User: Which surface of the target, an RloB domain-containing protein from Streptosporangiaceae, does this nanobody cover?

Target: MTVGMLLSFRTANRRRNLDDYDESDEVWCVLDTELDSNLTGRMLAKAGGKVRLALSTPCFDFWLLLHHKDHRAPFQAAGDAEKALKCVLPGWSKGNTRFADFRDGVDDACRRAKAADPEGENHMRNPSTSVWRLVESIQASAKA

Starting nanobody: EVQLVESGGGLVQAGGSLRLSCVASGIISSNGLMAWYRQPPGNERDWVATIMGDNTYYADSVKGRFTVSRDNAKNTLYLQMNSLEPEDTATYYCWDHYNFIWGQGTLVTVSS

The two are predicted to dock like this:
Amino acid sequence: MTVGMLLSFRTANRRRNLDDYDESDEVWCVLDTELDSNLTGRMLAKAGGKVRLALSTPCFDFWLLLHHKDHRAPFQAAGDAEKALKCVLPGWSKGNTRFADFRDGVDDACRRAKAADPEGENHMRNPSTSVWRLVESIQASAKA
Amino acid sequence: EVQLVESGGGLVQAGGSLRLSCVASGIISSNGLMAWYRQPPGNERDWVATIMGDNTYYADSVKGRFTVSRDNAKNTLYLQMNSLEPEDTATYYCWDHYNFIWGQGTLVTVSS
């Protein structure tokens, strides 16, 4: 069983716009499907309806990979996205993820993810990620 | 703006069947995540069923009795409820993840 990480994320604009953003914070859950529809169904039962969901198939490593490469081919297993990421970033590991390795690629990642899944709702598509919707939500909040 | 309107609720005897409809008045995702929830009187809203692409998921309490489906041409999500039990009595809500919206609900009452 994948430990589905419930990543609670507060909108980065809260400190800047505390008085302007007095309704409520947006809460997002970032989840991996791992190419496992049964696991995904269990995660949806716990999180759906309560928070916004950003799902990545097979996993979040695919979202990270899109910062460096426009990968479209299906992965055979969930772990293959991690391998692909290590190929473009040989020093990277899950325990050693550096912001500097991804900072400049976020716009490319969003464009690549959105081109493959324009609504961010084709969650089980191999590969796909809707994390770009989370990024757009952050960007929209910063403009307010 | 997109609105969800549920219908098909009513009073039904235990063992009976109902089909709920949820019609969207705007753009929804044809492959998106949509779900049914229910709120029994005086209780929290509980998950019932989810459809996501071609995949469907059900709460244990309804598995085998309820079927979620959608008709993208009609912008409609369905919940077929068979073998209804008094414990299924609740207000049933439609939820759409793409637009992050709820319907207003339709009441289902299952009498003994």
């Amino acid at each position: 069983m994948t430990v589905g990480m419930l990543l609670s994320f507060r909108t980065a604009n809260r400190r800047r716009n505390l008085d302007d953003y007095d309704e409520s914070d947006e809460v997002w859950c970032v989840l991996d499907t791992e190419l496992d529809s049964n696991l995904t169904g269990r995660m949806l039962a716990k999180a759906g309806g309560k928070v916004r969901l950003a799902l990545s198939t097979p996993c979040f490593d695919f979202w990270l990979l899109l910062h460096h490469k426009d990968h479209r081919a299906p992965f055979q297993a969930a772990g293959d996205a991690e391998k692909a990421l290590k190929c473009v970033l040989p020093g990277w590991s899950k325990g050693n993820t550096r912001f500097a390795d991804f900072r400049d690629g976020v716009d490319d990642a969003c464009r690549r993810a959105k081109a493959a899944d324009p609504e961010g709702e084709n969650h089980m598509r191999n590969p796909s990620t809707s994390v770009w919707r989370l990024v757009e939500s952050i960007q929209a909040s910063a403009k307010a | 703006e997109v609105q969800l309107v549920e219908s098909g609720g009513g009073l039904v005897q235990a063992g009976g069947s109902l089909r709920l409809s949820c019609v969207a008045s705007g753009i929804i995702s044809s492959n998106g995540l949509m779900a049914w929830y229910r709120q029994p009187p005086g209780n929290e809203r509980d998950w019932v069923a989810t459809i996501m692409g071609d995949n469907t998921y059900y709460a244990d309490s309804v598995k085998g009795r309820f079927t979620v489906s959608r008709d993208n041409a009609k912008n409609t999500l369905y919940l077929q409820m068979n073998s209804l039990e008094p414990e299924d009595t609740a207000t049933y809500y439609c939820w759409d993840h793409y637009n992050f919206i709820w319907g207003q609900g339709t009441l289902v009452t299952v009498s003994s």

Reply: It covers the target's helix from Ser37 to Ala45, the following loop and strand through Leu53, a loop around Glu119 to Met124, and nearby Arg133. All structures and binding outcomes here are computed, not measured. Numbering runs sequentially along each chain, without an antibody scheme. Replacements are always in the binder, and each trial is compared with the parent, the best design so far.

User: The first trial pairs S29T with Y98F. In CDR1, Ser29 hydrogen-bonds to target Glu119 and touches Glu121; in CDR3, Tyr98 lies against both and Arg133. Is binding unchanged?

Reply: No, predicted binding goes down. Thr29 touches both glutamates without the hydrogen bond, and Phe98 loses Glu119. Weaker polar contact with this acidic loop may be responsible, though neither replacement is isolated.

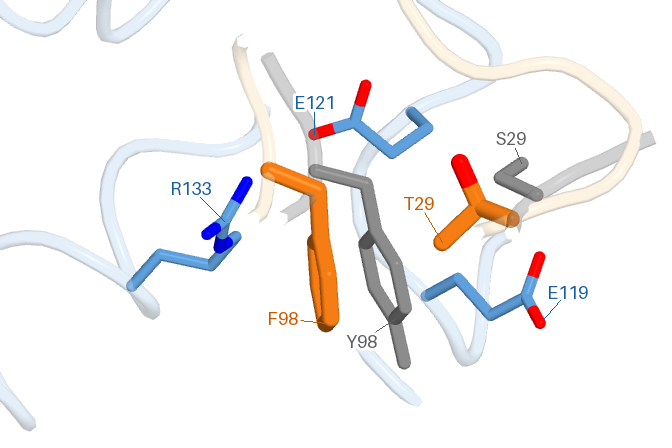
S29T and Y98F near target Glu119, Glu121 and Arg133, with old side chains gray, new ones orange and target residues blue. Each close-up shows one of several predicted models, with close polar atoms joined by dashes; the text follows the consensus of the predictions, so the two can differ.

User: Phe100 in CDR3 rests on target Val51 and Arg52. Any binding penalty from F100R?

Reply: Yes, a large predicted penalty, with no reliable pose. Putting a positive charge beside target Lys50 and Arg52, while removing a flat hydrophobic ring, is plausibly unfavorable.

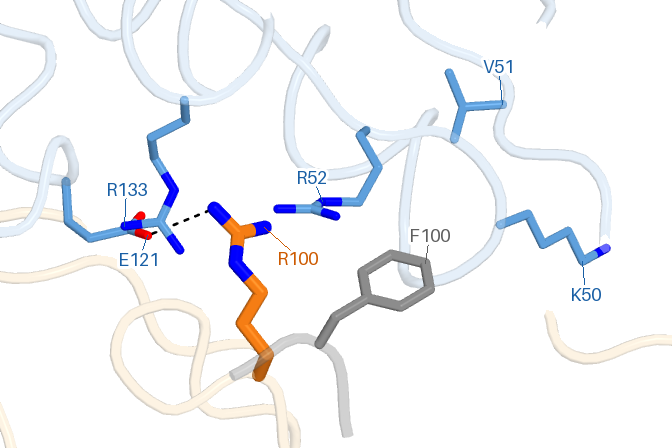
F100R with target Lys50, Val51 and Arg52.

User: Could S29N with F100R boost affinity, replacing the serine at target Glu119 along with that ring?

Reply: No, the pair is predicted to weaken binding sharply. The pose is again uncertain, and since F100R does this alone, we learn little about Asn29.

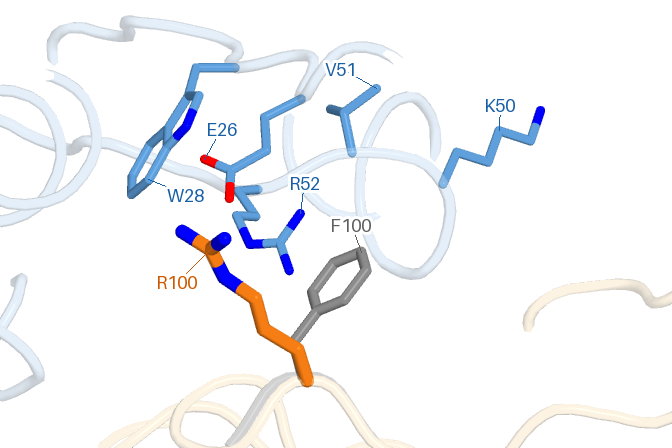
F100R near target Lys50, Val51 and Arg52, with the variant laid onto the parent's pose.

User: Tyr57 in CDR2 hydrogen-bonds to the target's Ser37 backbone and covers Gly41. Does Y57W improve recognition?

Reply: Yes, predicted recognition improves. Trp57 keeps both contacts and reaches target Leu44. Glycine leaves room on the helix, which the broader ring probably fills while still donating a hydrogen bond. This becomes the parent.

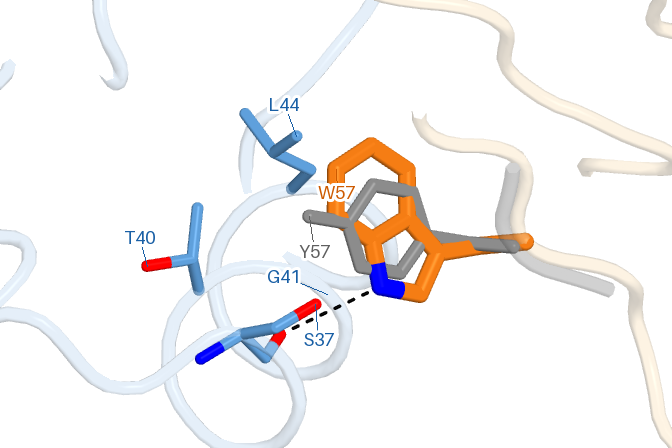
Y57W beside target Ser37, Thr40, Gly41 and Leu44.

User: Gly32 in CDR1 grazes target Glu121, and Phe100 sits on Val51 and Arg52. Say what G32P with F100L does to the interaction.

Reply: It loosens the modelled interaction. Pro32 makes no lasting contact, and Leu100 keeps only Arg52. CDR1 trades hydrogen bonds, losing the one from Leu33's backbone to target Glu121 while gaining others. Either the altered loop or the missing ring could be responsible.

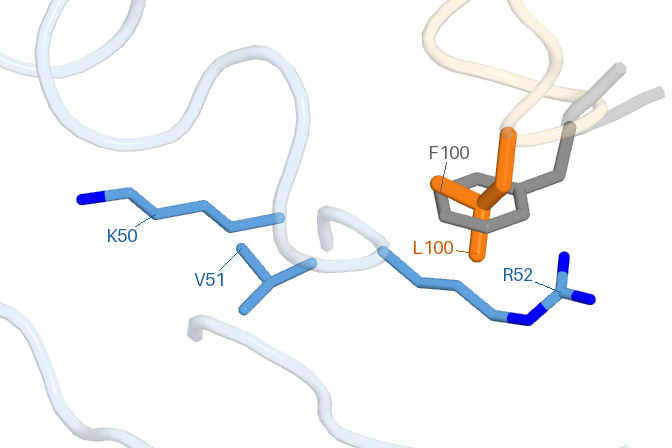
F100L beside target Lys50, Val51 and Arg52.

User: Take G32K, M52L, W57F and H97N together. Gly32 skims target Glu121, Met52 in CDR2 touches Leu44, His123 and Met124, and Trp57 lies on the helix. His97 in CDR3 hydrogen-bonds to target Glu121 and the Leu53 backbone. Does binding stay the same?

Reply: No, predicted binding falls steeply. Lys32 touches target Glu121, but Leu52 and Phe57 both lose Leu44, Phe57 cannot hydrogen-bond to Ser37, and Asn97 has no stable contact. The losses may add up, with no single culprit identifiable.

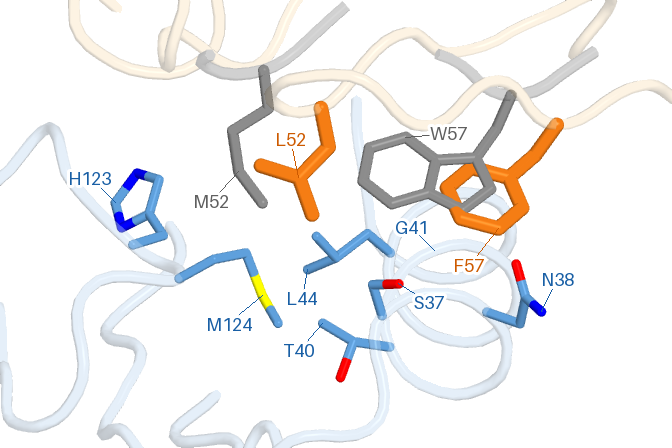
M52L and W57F with target Ser37, Gly41, Leu44, His123 and Met124.

User: His97 spans target Leu53 and Glu121. Is there a cost to H97K alone?

Reply: Yes, a heavy predicted cost. Lys97 forms a salt bridge with target Glu121, hydrogen-bonds to His123 and touches Leu44. However, Leu33 loses its bond to Glu121, and Trp57 leaves Leu44. A flexible, charged chain may fit here less well than a ring, unsettling its neighbors.

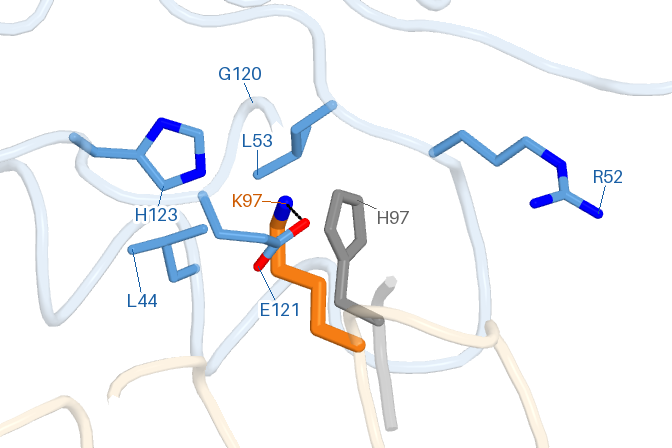
H97K among target Leu44, Leu53, Glu121 and His123.

User: Tyr98 contacts target Glu119 and Glu121, and its backbone hydrogen-bonds to Arg133. Could Y98K strengthen binding?

Reply: No, binding is expected to stay level. Lys98 keeps the backbone bond and Glu121 contact, and forms a salt bridge with Glu119, perhaps compensating for the lost ring. The parent keeps Tyr98.

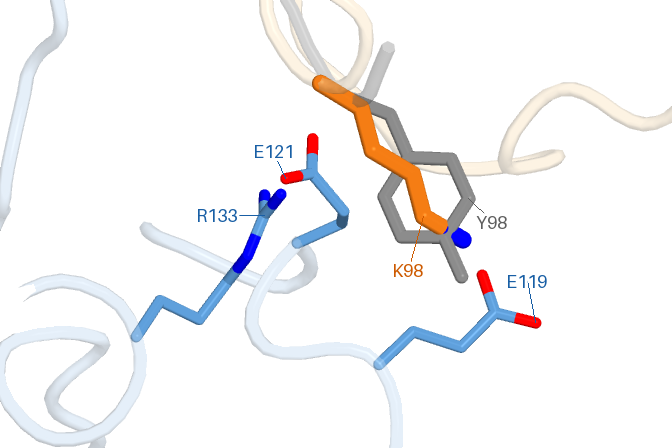
Y98K with target Glu119, Glu121 and Arg133.

User: Thr50 in CDR2 brushes target Leu44, while Phe100 covers Val51 and Arg52. Does T50A with F100L give better recognition?

Reply: No, predicted recognition is much worse. Ala50 has no consistent contact, and Leu100 again misses Val51. Both side chains shrink, probably reducing hydrophobic packing, but their shares cannot be separated.

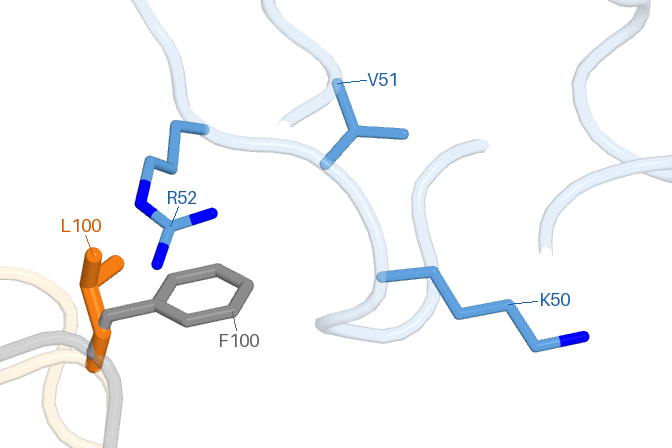
F100L near target Lys50, Val51 and Arg52.

User: Asn55 in CDR2 lightly touches target Ser37 and Met124. Say what N55Q does together with F100M, which replaces the ring on Val51 and Arg52.

Reply: The pair greatly loosens the modelled interaction. Gln55 hydrogen-bonds to target Ser37 and Met100 keeps both contacts, although Trp95 loses target Gly48. These contacts do not explain so large a drop.

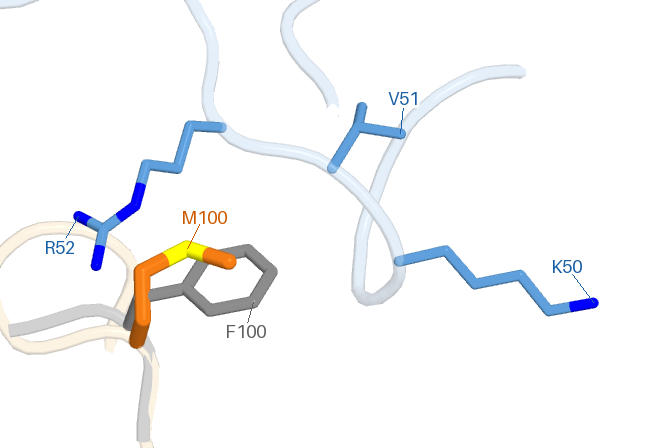
F100M with target Lys50, Val51 and Arg52.

User: Y98G and F100K replace the rings facing the target's glutamates and its Val51 and Arg52. Do they leave binding unchanged?

Reply: No, predicted binding drops sharply, and no dependable pose emerges. Lys100 may meet the same repulsion as arginine, and Gly98 could make CDR3 too flexible.

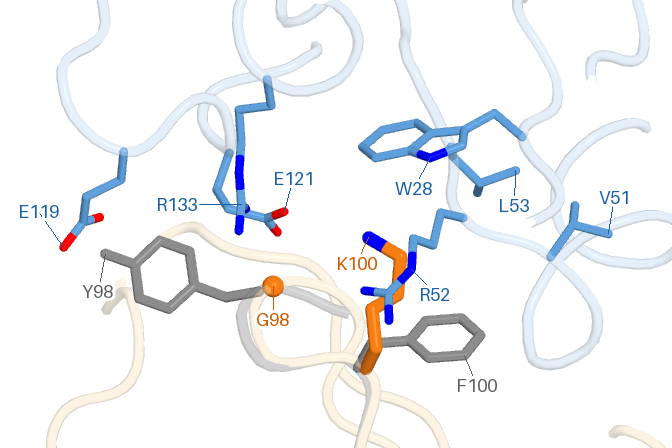
Y98G and F100K near target Val51, Arg52, Glu119, Glu121 and Arg133, with the variant laid onto the parent's pose.

User: Ser29 and Tyr98 both contact target Glu119 and Glu121. Any penalty from S29E with Y98Q?

Reply: Yes, a predicted penalty. Gln98 hydrogen-bonds to target Glu119 but loses Arg133. Glu29 sits against both glutamates without a hydrogen bond, so charge repulsion may contribute.

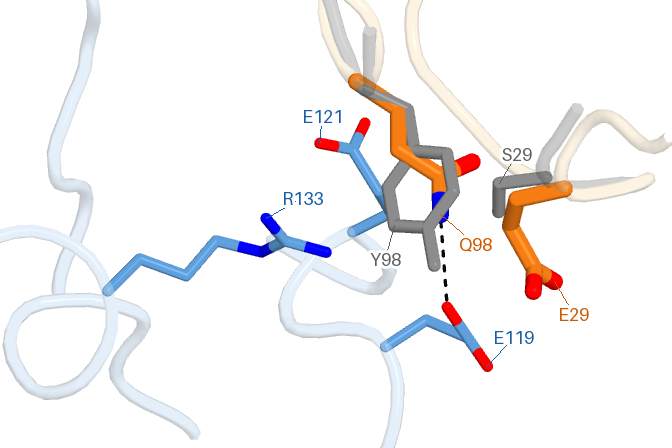
S29E and Y98Q beside target Glu119, Glu121 and Arg133.

User: Consider G32R, M52L, N55W and N99Y. Gly32 grazes target Glu121, Met52 meets Leu44, His123 and Met124, and Asn55 skims Ser37 and Met124. Asn99 in CDR3 has no regular contact. Could these raise affinity?

Reply: Yes, they are predicted to boost binding, and all four enter the parent. Arg32 forms a salt bridge with target Glu119, and Trp55 rests on Ser37 and Met124. Leu52 keeps His123 and Met124, while Tyr99 stays off the interface. Charge pairing and a larger ring are plausible contributors, but neither is isolated.

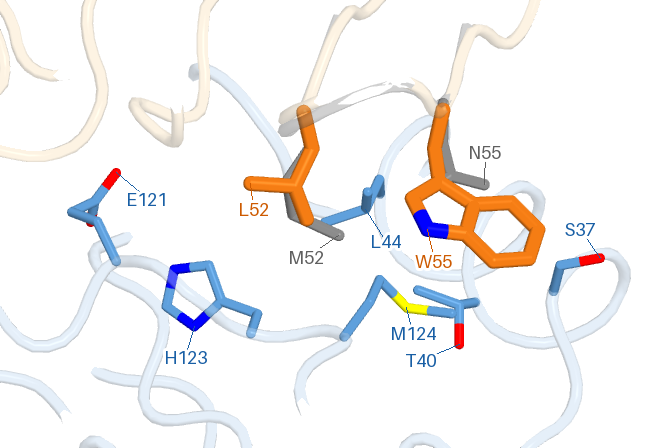
M52L and N55W with target Ser37, Leu44, His123 and Met124.

User: Phe100 now touches target Gly49 through Arg52. Does F100P improve recognition?

Reply: No, predicted recognition worsens greatly. Pro100 reaches only Arg52. Proline covers less surface and constrains the backbone, so the loss need not involve charge.

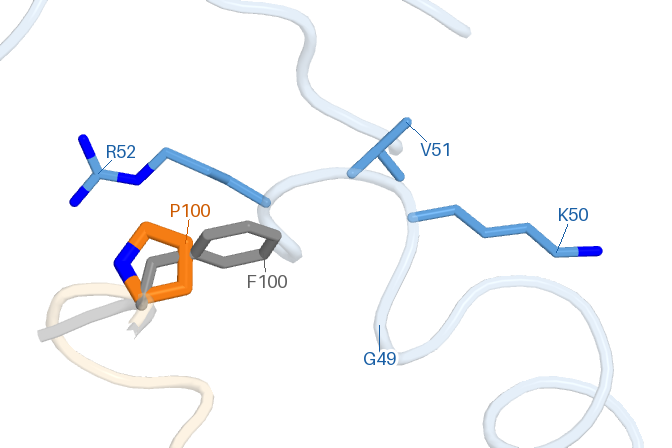
F100P beside target Gly49, Lys50, Val51 and Arg52.

User: Ser29 hydrogen-bonds to target Glu119, and His97 to Glu121 and the Leu53 backbone. Say what S29R with H97Y does.

Reply: The pair tightens the modelled interaction and is carried forward. Arg29 forms a salt bridge with target Glu121 and touches Glu119, while Arg32 loses both. Tyr97 gives up histidine's partners to lie on target Leu44 and hydrogen-bond to its backbone, and framework Tyr37 gains a bond to target Ala45. A better grip on the helix, the new charge pair, or both could explain the gain.

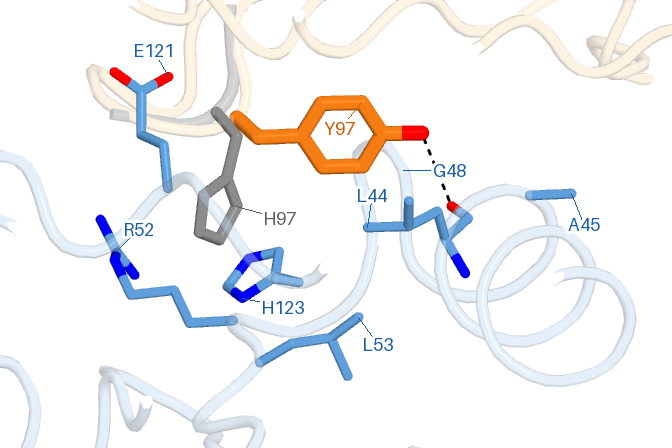
H97Y among target Leu44, Ala45, Leu53 and Glu121.

User: Asn31 in CDR1 touches target Asn122. Does N31F leave binding unchanged?

Reply: Yes, predicted binding is about the same. Phe31 finds no lasting partner. Arg29 loses its salt bridge while Ser30 gains a hydrogen bond to target Glu121, which may even things out. The parent keeps Asn31.

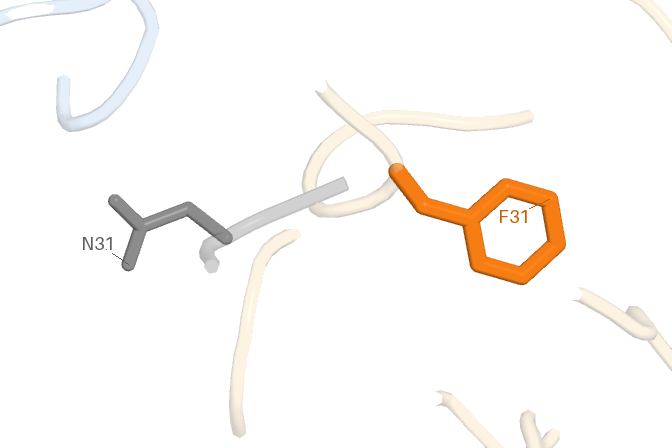
N31F, with the parent laid onto the new pose and no target residue close enough to draw.

User: Which design is best overall?

Reply: The one carrying S29R, G32R, M52L, N55W, Y57W, H97Y and N99Y. It is predicted to bind far better than the start, with a confidently modelled interface.

Its sequence: EVQLVESGGGLVQAGGSLRLSCVASGIIRSNRLMAWYRQPPGNERDWVATILGDWTWYADSVKGRFTVSRDNAKNTLYLQMNSLEPEDTATYYCWDYYYFIWGQGTLVTVSS

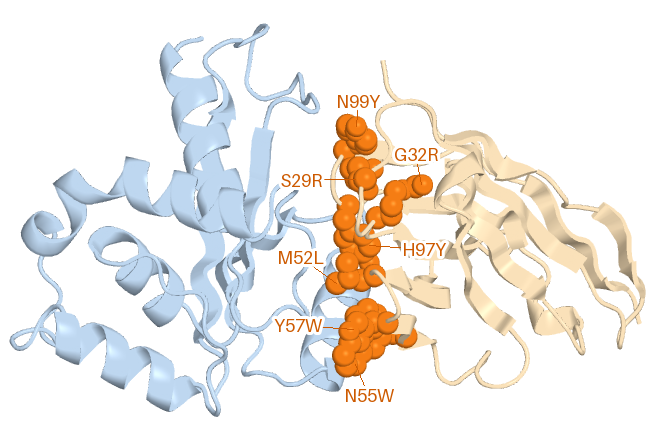
The final complex, with the target pale blue, the binder pale orange and side chains that differ from the start as orange spheres.

User: What does this target want from a binder?

Reply: The predictions favor aromatic side chains along the target helix, especially ones that also hydrogen-bond to its backbone. Trp57 is the only isolated gain. Trp55 and Tyr97 fit the pattern but arrive with other replacements, as does Leu52 beside target His123. The binder's Tyr37, Trp47, Trp95 and Trp102 cover target Ala45, Gly48 and Gly49, though none is varied.

Against target Val51 and Arg52, the predictions favor Phe100, since every variant replacing it fares worse. The acidic loop appears to suit Arg29 and either tyrosine or lysine at 98, with backbone bonds from Leu33 to target Glu121 and from residue 98 to Arg133.

The predictions argue against positive charge or proline at 100, lysine at 97 and, less certainly, an acid at 29. A new salt bridge does not by itself ensure better predicted binding; the surrounding fit seems to matter too.